# Interface mutations in a minibinder against a Gemella eL8-family protein

The target was a ribosomal protein eL8/eL30/eS12/Gadd45 domain-containing protein from Gemella, possibly a single domain of it. Its largely helical site was contacted by helices 3 and 4 of an 87-residue minibinder.

Target sequence: MIKAYNLLGLMQRAGKLITGEDLITKNLKNNKIKLLVIAEDCGMNTKKKLTDKANFYNVQCIEFSTIENISIAIGRDNRVAVGITDDGFIKKFKQLLEEGGKQ

Starting binder: MLRELLRRLRAARTVRERRRILRELRRRAVRKAREQRLSPEKLREAREVFDWIVEQLERQGTRLDGDDLAFMVLTFFEFFFGLSANQ

The site combined nonpolar target residues, including L10, A14, F89 and L96, with the basic K3, R13, K16 and K92. Each mutant was built on the running best and compared with it. All structures and binding effects were computed, and would need to be verified by experiment.

## Helix 4 and the approach to target K16

The first mutant combined K42R and F79I. Binder K42, in helix 3, lay near the similarly charged target K16, while F79, in helix 4, rested against target K16, D86 and F89. The pair was predicted to strengthen binding and was carried forward. R42 remained near K16, and I79 settled against target G88 and F89. Binder E45, E55 and D68 gained salt bridges to target K16, R13 and K3, respectively. The smaller isoleucine may have allowed closer seating, but neither mutation was tested alone.

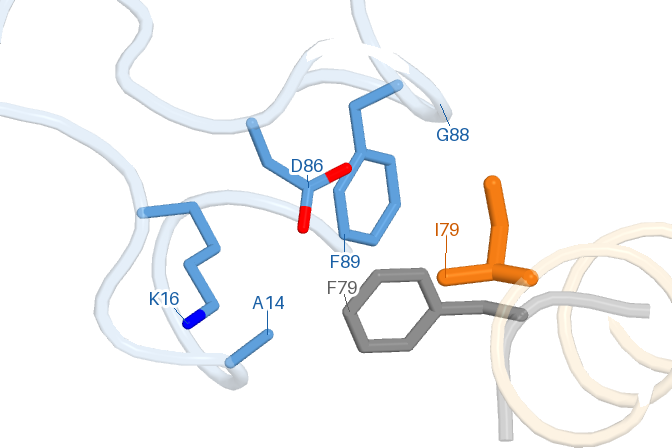
F79I is shown with the old side chain in gray, the new in orange, and target A14, K16, D86, G88 and F89 in blue. Here and below, any dashes link polar atoms that lie close in one sampled model; the text counts only contacts that most of the models share.

F71I and T75N replaced a ring lying against target K3, K92 and L96 and a threonine touching target L10. Binding was predicted to weaken greatly, and the binder could not be placed reliably. Lost nonpolar surface was a plausible cause, although either mutation could have been responsible.

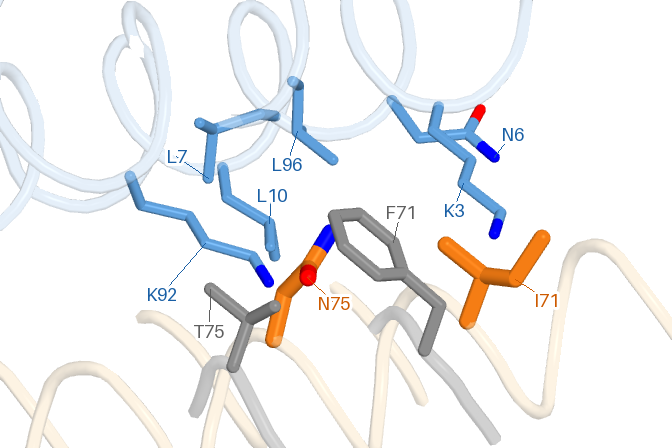
F71I and T75N are shown with target K3, L10, K92 and L96.

D68W removed the carboxylate paired with target K3, while F71Q replaced the ring covering target K3, K92 and L96. Together they were predicted to be strongly deleterious. W68 hydrogen-bonded to target N6, and Q71 retained only K3. Helix 3 also lost contacts with target G9, L10 and R13, suggesting that the disturbance had spread across the interface.

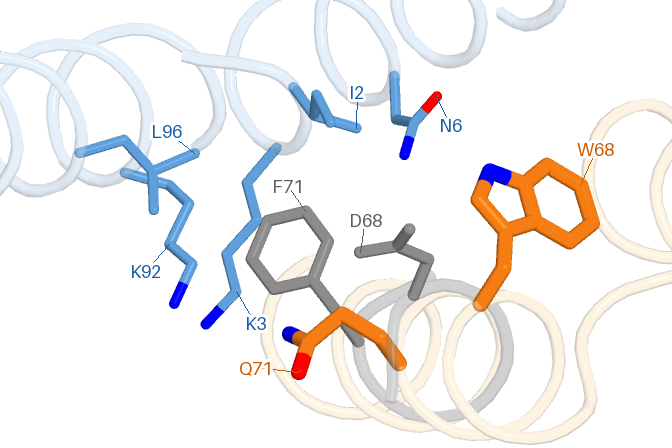
D68W and F71Q are shown with target K3, N6, K92 and L96.

## Around target L10, R13 and A14

E48R reversed the charge of a helix 3 residue that lay against target R13. This mutation was predicted to be beneficial and joined the running best. R48 hydrogen-bonded to the backbone of R13, and binder D67 gained a salt bridge to target K3, although binder E55 lost its bridge to R13. Arginine probably suited this basic patch because it could reach a backbone carbonyl.

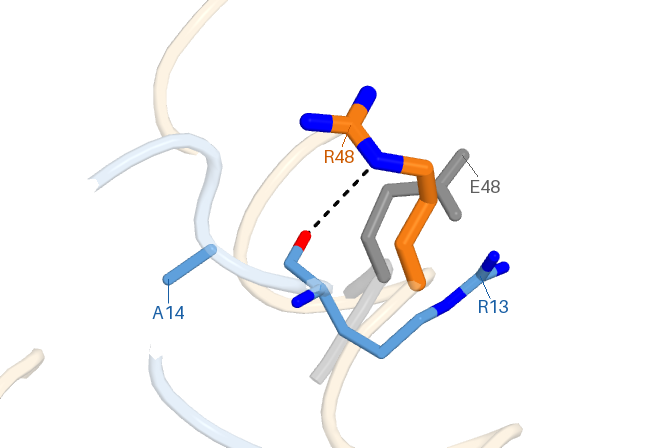
E48R is shown beside target R13 and A14.

T75I replaced the helix 4 threonine touching target L10 with a larger, wholly nonpolar residue. It was predicted to weaken binding sharply. I75 kept L10 and reached target K92, but binder F71 lost K92, and binder D67 and D68 lost their bridges to target K3. The added bulk may have displaced helix 4.

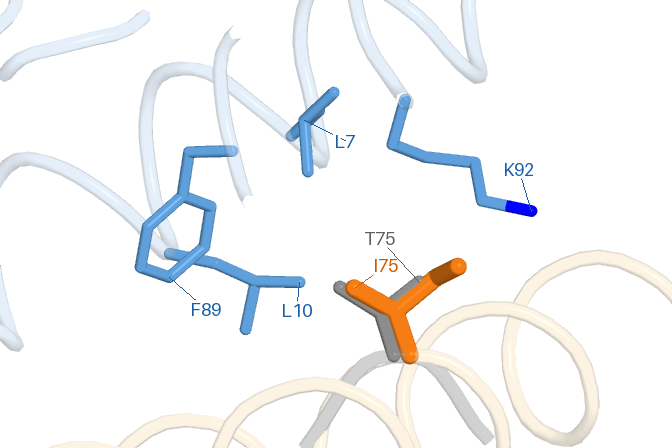
T75I is shown with target L7, L10, F89 and K92.

V49D put a carboxylate in helix 3 where valine had nestled against target R13 and A14. The change was predicted to be highly deleterious, and no dependable bound arrangement emerged. Burying a charge here probably cost more than any attraction to R13 could repay.

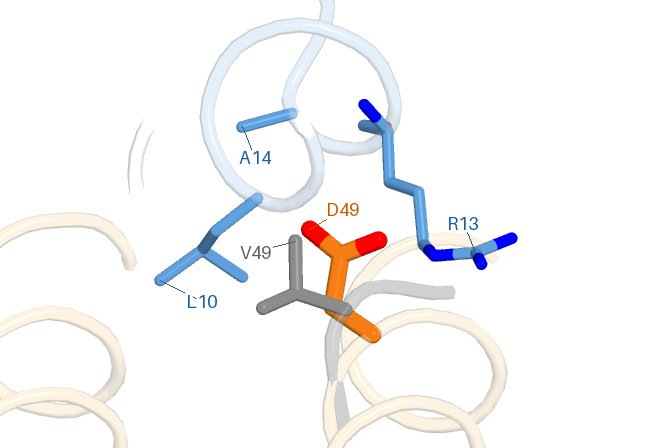
V49D is shown near target L10, R13 and A14.

## Contacts with target K92 and R13

In helix 4, F71S removed the ring contacting target K3, K92 and L96, while L74F added one at a position with no consistent target contact. A large loss of binding was predicted. S71 only grazed K3, F74 remained unengaged, and the salt bridges to K3 disappeared. Despite new helix 3 contacts, a ring at position 74 apparently could not replace the one at 71.

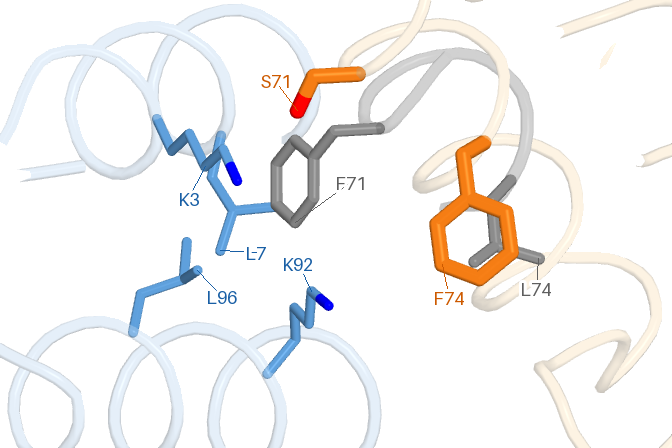
F71S and L74F are shown with target K3, L7, K92 and L96.

R48F and E78M replaced the hydrogen-bond donor to the target R13 backbone and the salt-bridge partner of target K92. This combination was predicted to weaken binding severely and gave no trustworthy model of the complex. Neither new side chain could make its predecessor's polar interaction, a likely explanation, though their effects were not separated.

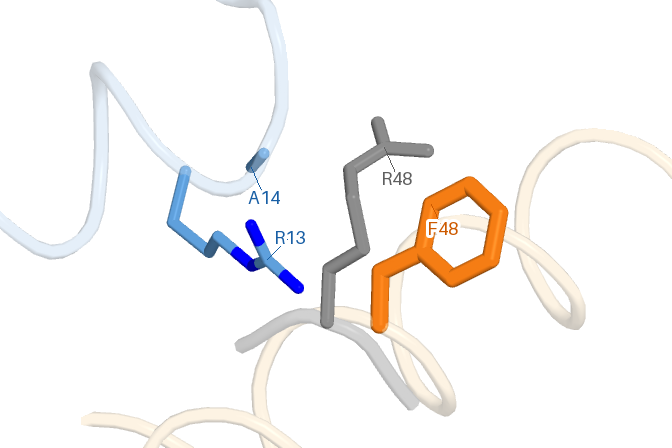
R48F is shown beside target R13 and A14.

## The helix 3 face and target K3

W52D exchanged the broad helix 3 ring covering target G9, L10 and R13 for a short acid. It was predicted to be strongly deleterious. D52 touched only R13, binder V49 lost that residue, and the bridges to target K3 were gone. Because glycine has no side chain, the surface at G9 probably needed a large partner to cover it.

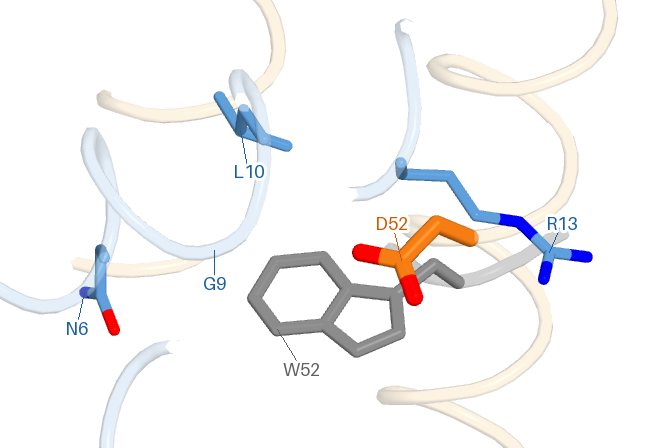
W52D is shown with target N6, G9, L10 and R13.

E45W enlarged a helix 3 residue that, in the running best, only brushed target A14 and K16. Predicted binding fell steeply. W45 lay against target A14 and G15, but binder R48 lost its backbone hydrogen bond and binder D67 its bridge to target K3. The indole may have crowded out more useful interactions.

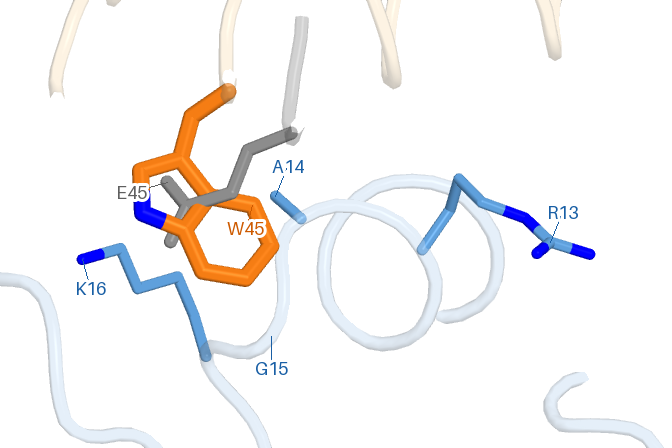
E45W is shown with target R13, A14, G15 and K16.

D67Y replaced a helix 4 aspartate paired with target K3. The mutation was predicted to weaken binding. Y67 found no lasting partner, and neighboring binder D68 also lost its bridge to K3. A new bridge from binder R42 to target D86 did not compensate, suggesting that the adjacent acids helped hold this part of the helix in place.

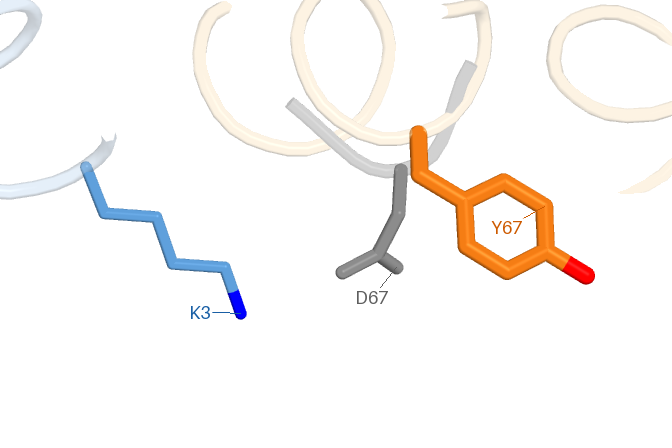
D67Y is shown beside target K3.

W52T placed a small, uncharged residue where tryptophan had spanned target G9, L10 and R13. Much weaker binding was predicted. T52 kept L10 and R13 but left G9 uncovered, while binder V49 lost R13 and the bridges to target K3 broke. Taken with W52D, this pointed to loss of the ring, more than added charge, as the problem.

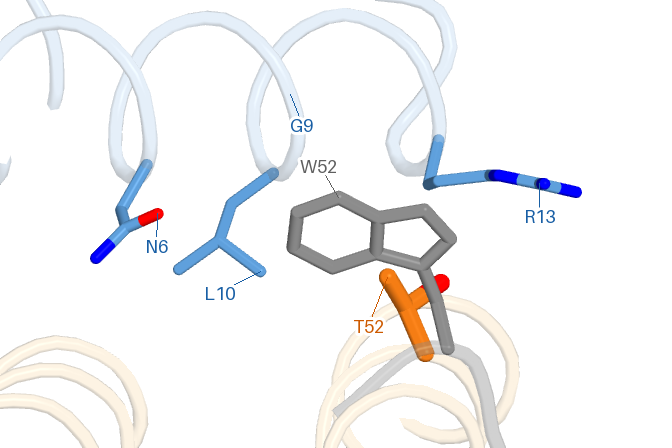
W52T is shown with target N6, G9, L10 and R13.

## Nonpolar contacts at target A14, F89 and L10

V49P altered the valine against target R13 and A14, and I79M the isoleucine against target G88 and F89. The double mutant was predicted to be highly deleterious. P49 retained only A14, and binder R48 lost its hydrogen bond, whereas M79 kept its partners and added target D86. Proline may have distorted helix 3, but a contribution from methionine could not be excluded.

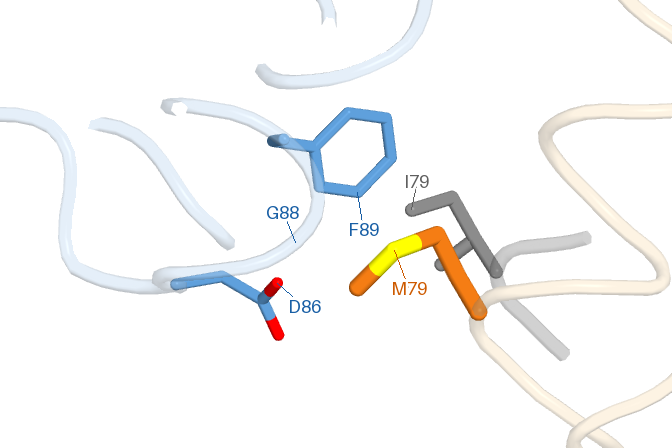
I79M is shown with target D86, G88 and F89.

T75Y introduced a ring in place of the threonine beside target L10. This was predicted to weaken binding greatly. Y75 reached target K3, L7, K92 and L96 but gave up L10. As with T75I, binder F71 lost K92 and the K3 bridges disappeared, consistent with limited room at position 75.

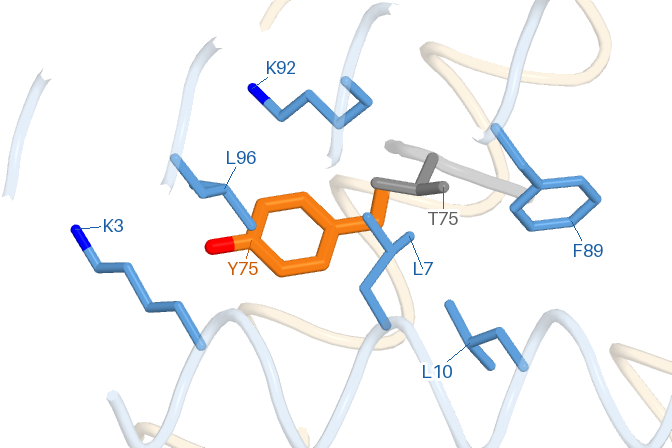
T75Y is shown among target K3, L7, L10, F89, K92 and L96.

W52Y substituted a smaller aromatic for the tryptophan over target G9, L10 and R13. It was predicted to strengthen binding and was carried forward. Y52 preserved these contacts, binder V49 gained L10, and binder E55 recovered its salt bridge to R13. Unlike aspartate or threonine, tyrosine retained a flat covering surface, and its narrower ring may have let helix 3 fit more closely.

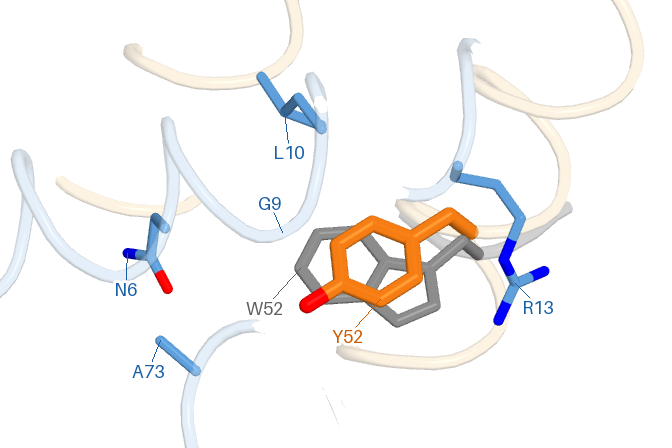
W52Y is shown with target N6, G9, L10, R13 and A73.

## Target K16 and the helix 4 face

E45M removed a glutamate that, in the new running best, formed a salt bridge with target K16. The substitution was predicted to be deleterious. M45 made only glancing contact with target A14, and binder V49 lost target L10. Alongside E45W, this suggested that an acid near K16 served better than a hydrophobic group.

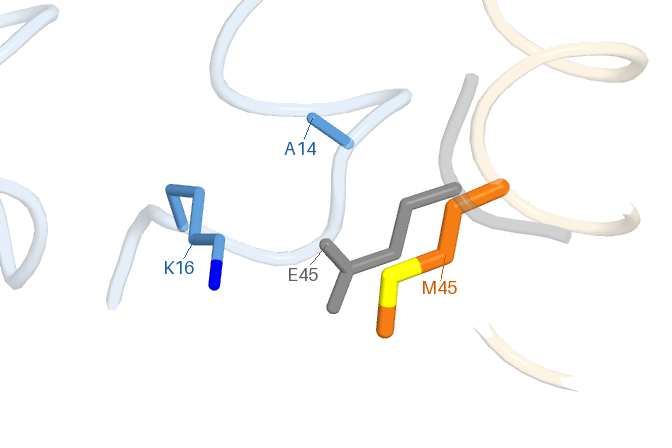
E45M is shown beside target A14 and K16.

F71L and I79V shortened helix 4 residues that touched target K3, K92 and L96, and target G88 and F89, respectively. The pair was predicted to weaken binding. L71 kept only K3, and V79 only F89. Binder R42 gained a bridge to target D86 and binder T75 reached K92, but the reduced coverage probably outweighed these gains. The share of each mutation remained unresolved.

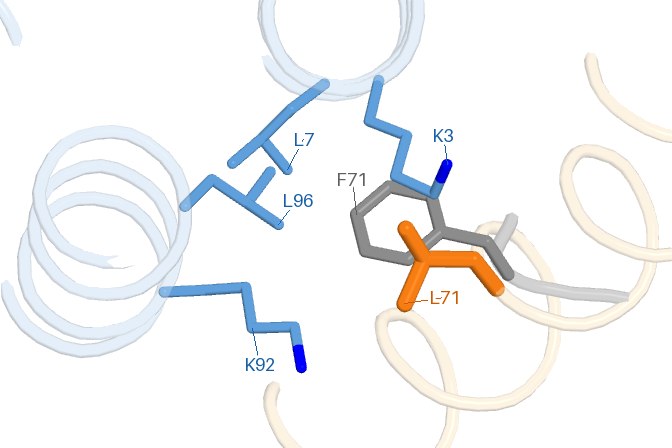
F71L is shown with target K3, L7, K92 and L96.

## The whole interface

The best design carried K42R, E48R, W52Y and F79I, and was predicted to bind far more strongly than the start, with a confidently modelled interface.

Final binder: MLRELLRRLRAARTVRERRRILRELRRRAVRKAREQRLSPERLREARRVFDYIVEQLERQGTRLDGDDLAFMVLTFFEIFFGLSANQ

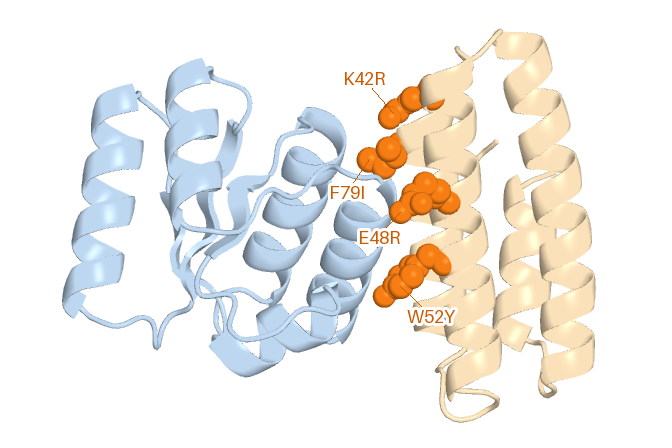
The final complex is shown with the target in pale blue, the binder in pale orange, and side chains differing from the start as orange spheres.

The predictions favored an aromatic anchor on each contacting binder helix: tyrosine at 52 over target G9, L10 and R13, and phenylalanine at 71 against target K3, K92 and L96, although F71 was only changed alongside other residues. Binder V49, I53, M72 and a compact T75 gathered around target L10, while isoleucine at 79, also assessed only in pairs, met target G88 and F89.

Around this core, the favored design matched binder acids to target bases: E45 with K16, E55 with R13, D67 and D68 with K3, and E78 with K92. Arginine at binder position 48 added a hydrogen bond to the target backbone. The predictions disfavored small polar residues at 52, aspartate and probably proline at 49, extra bulk at 75, and hydrophobic replacements for the acids at 45 and 67. Larger side chains that reached more of the target were also disfavored when they disrupted their neighbors' contacts.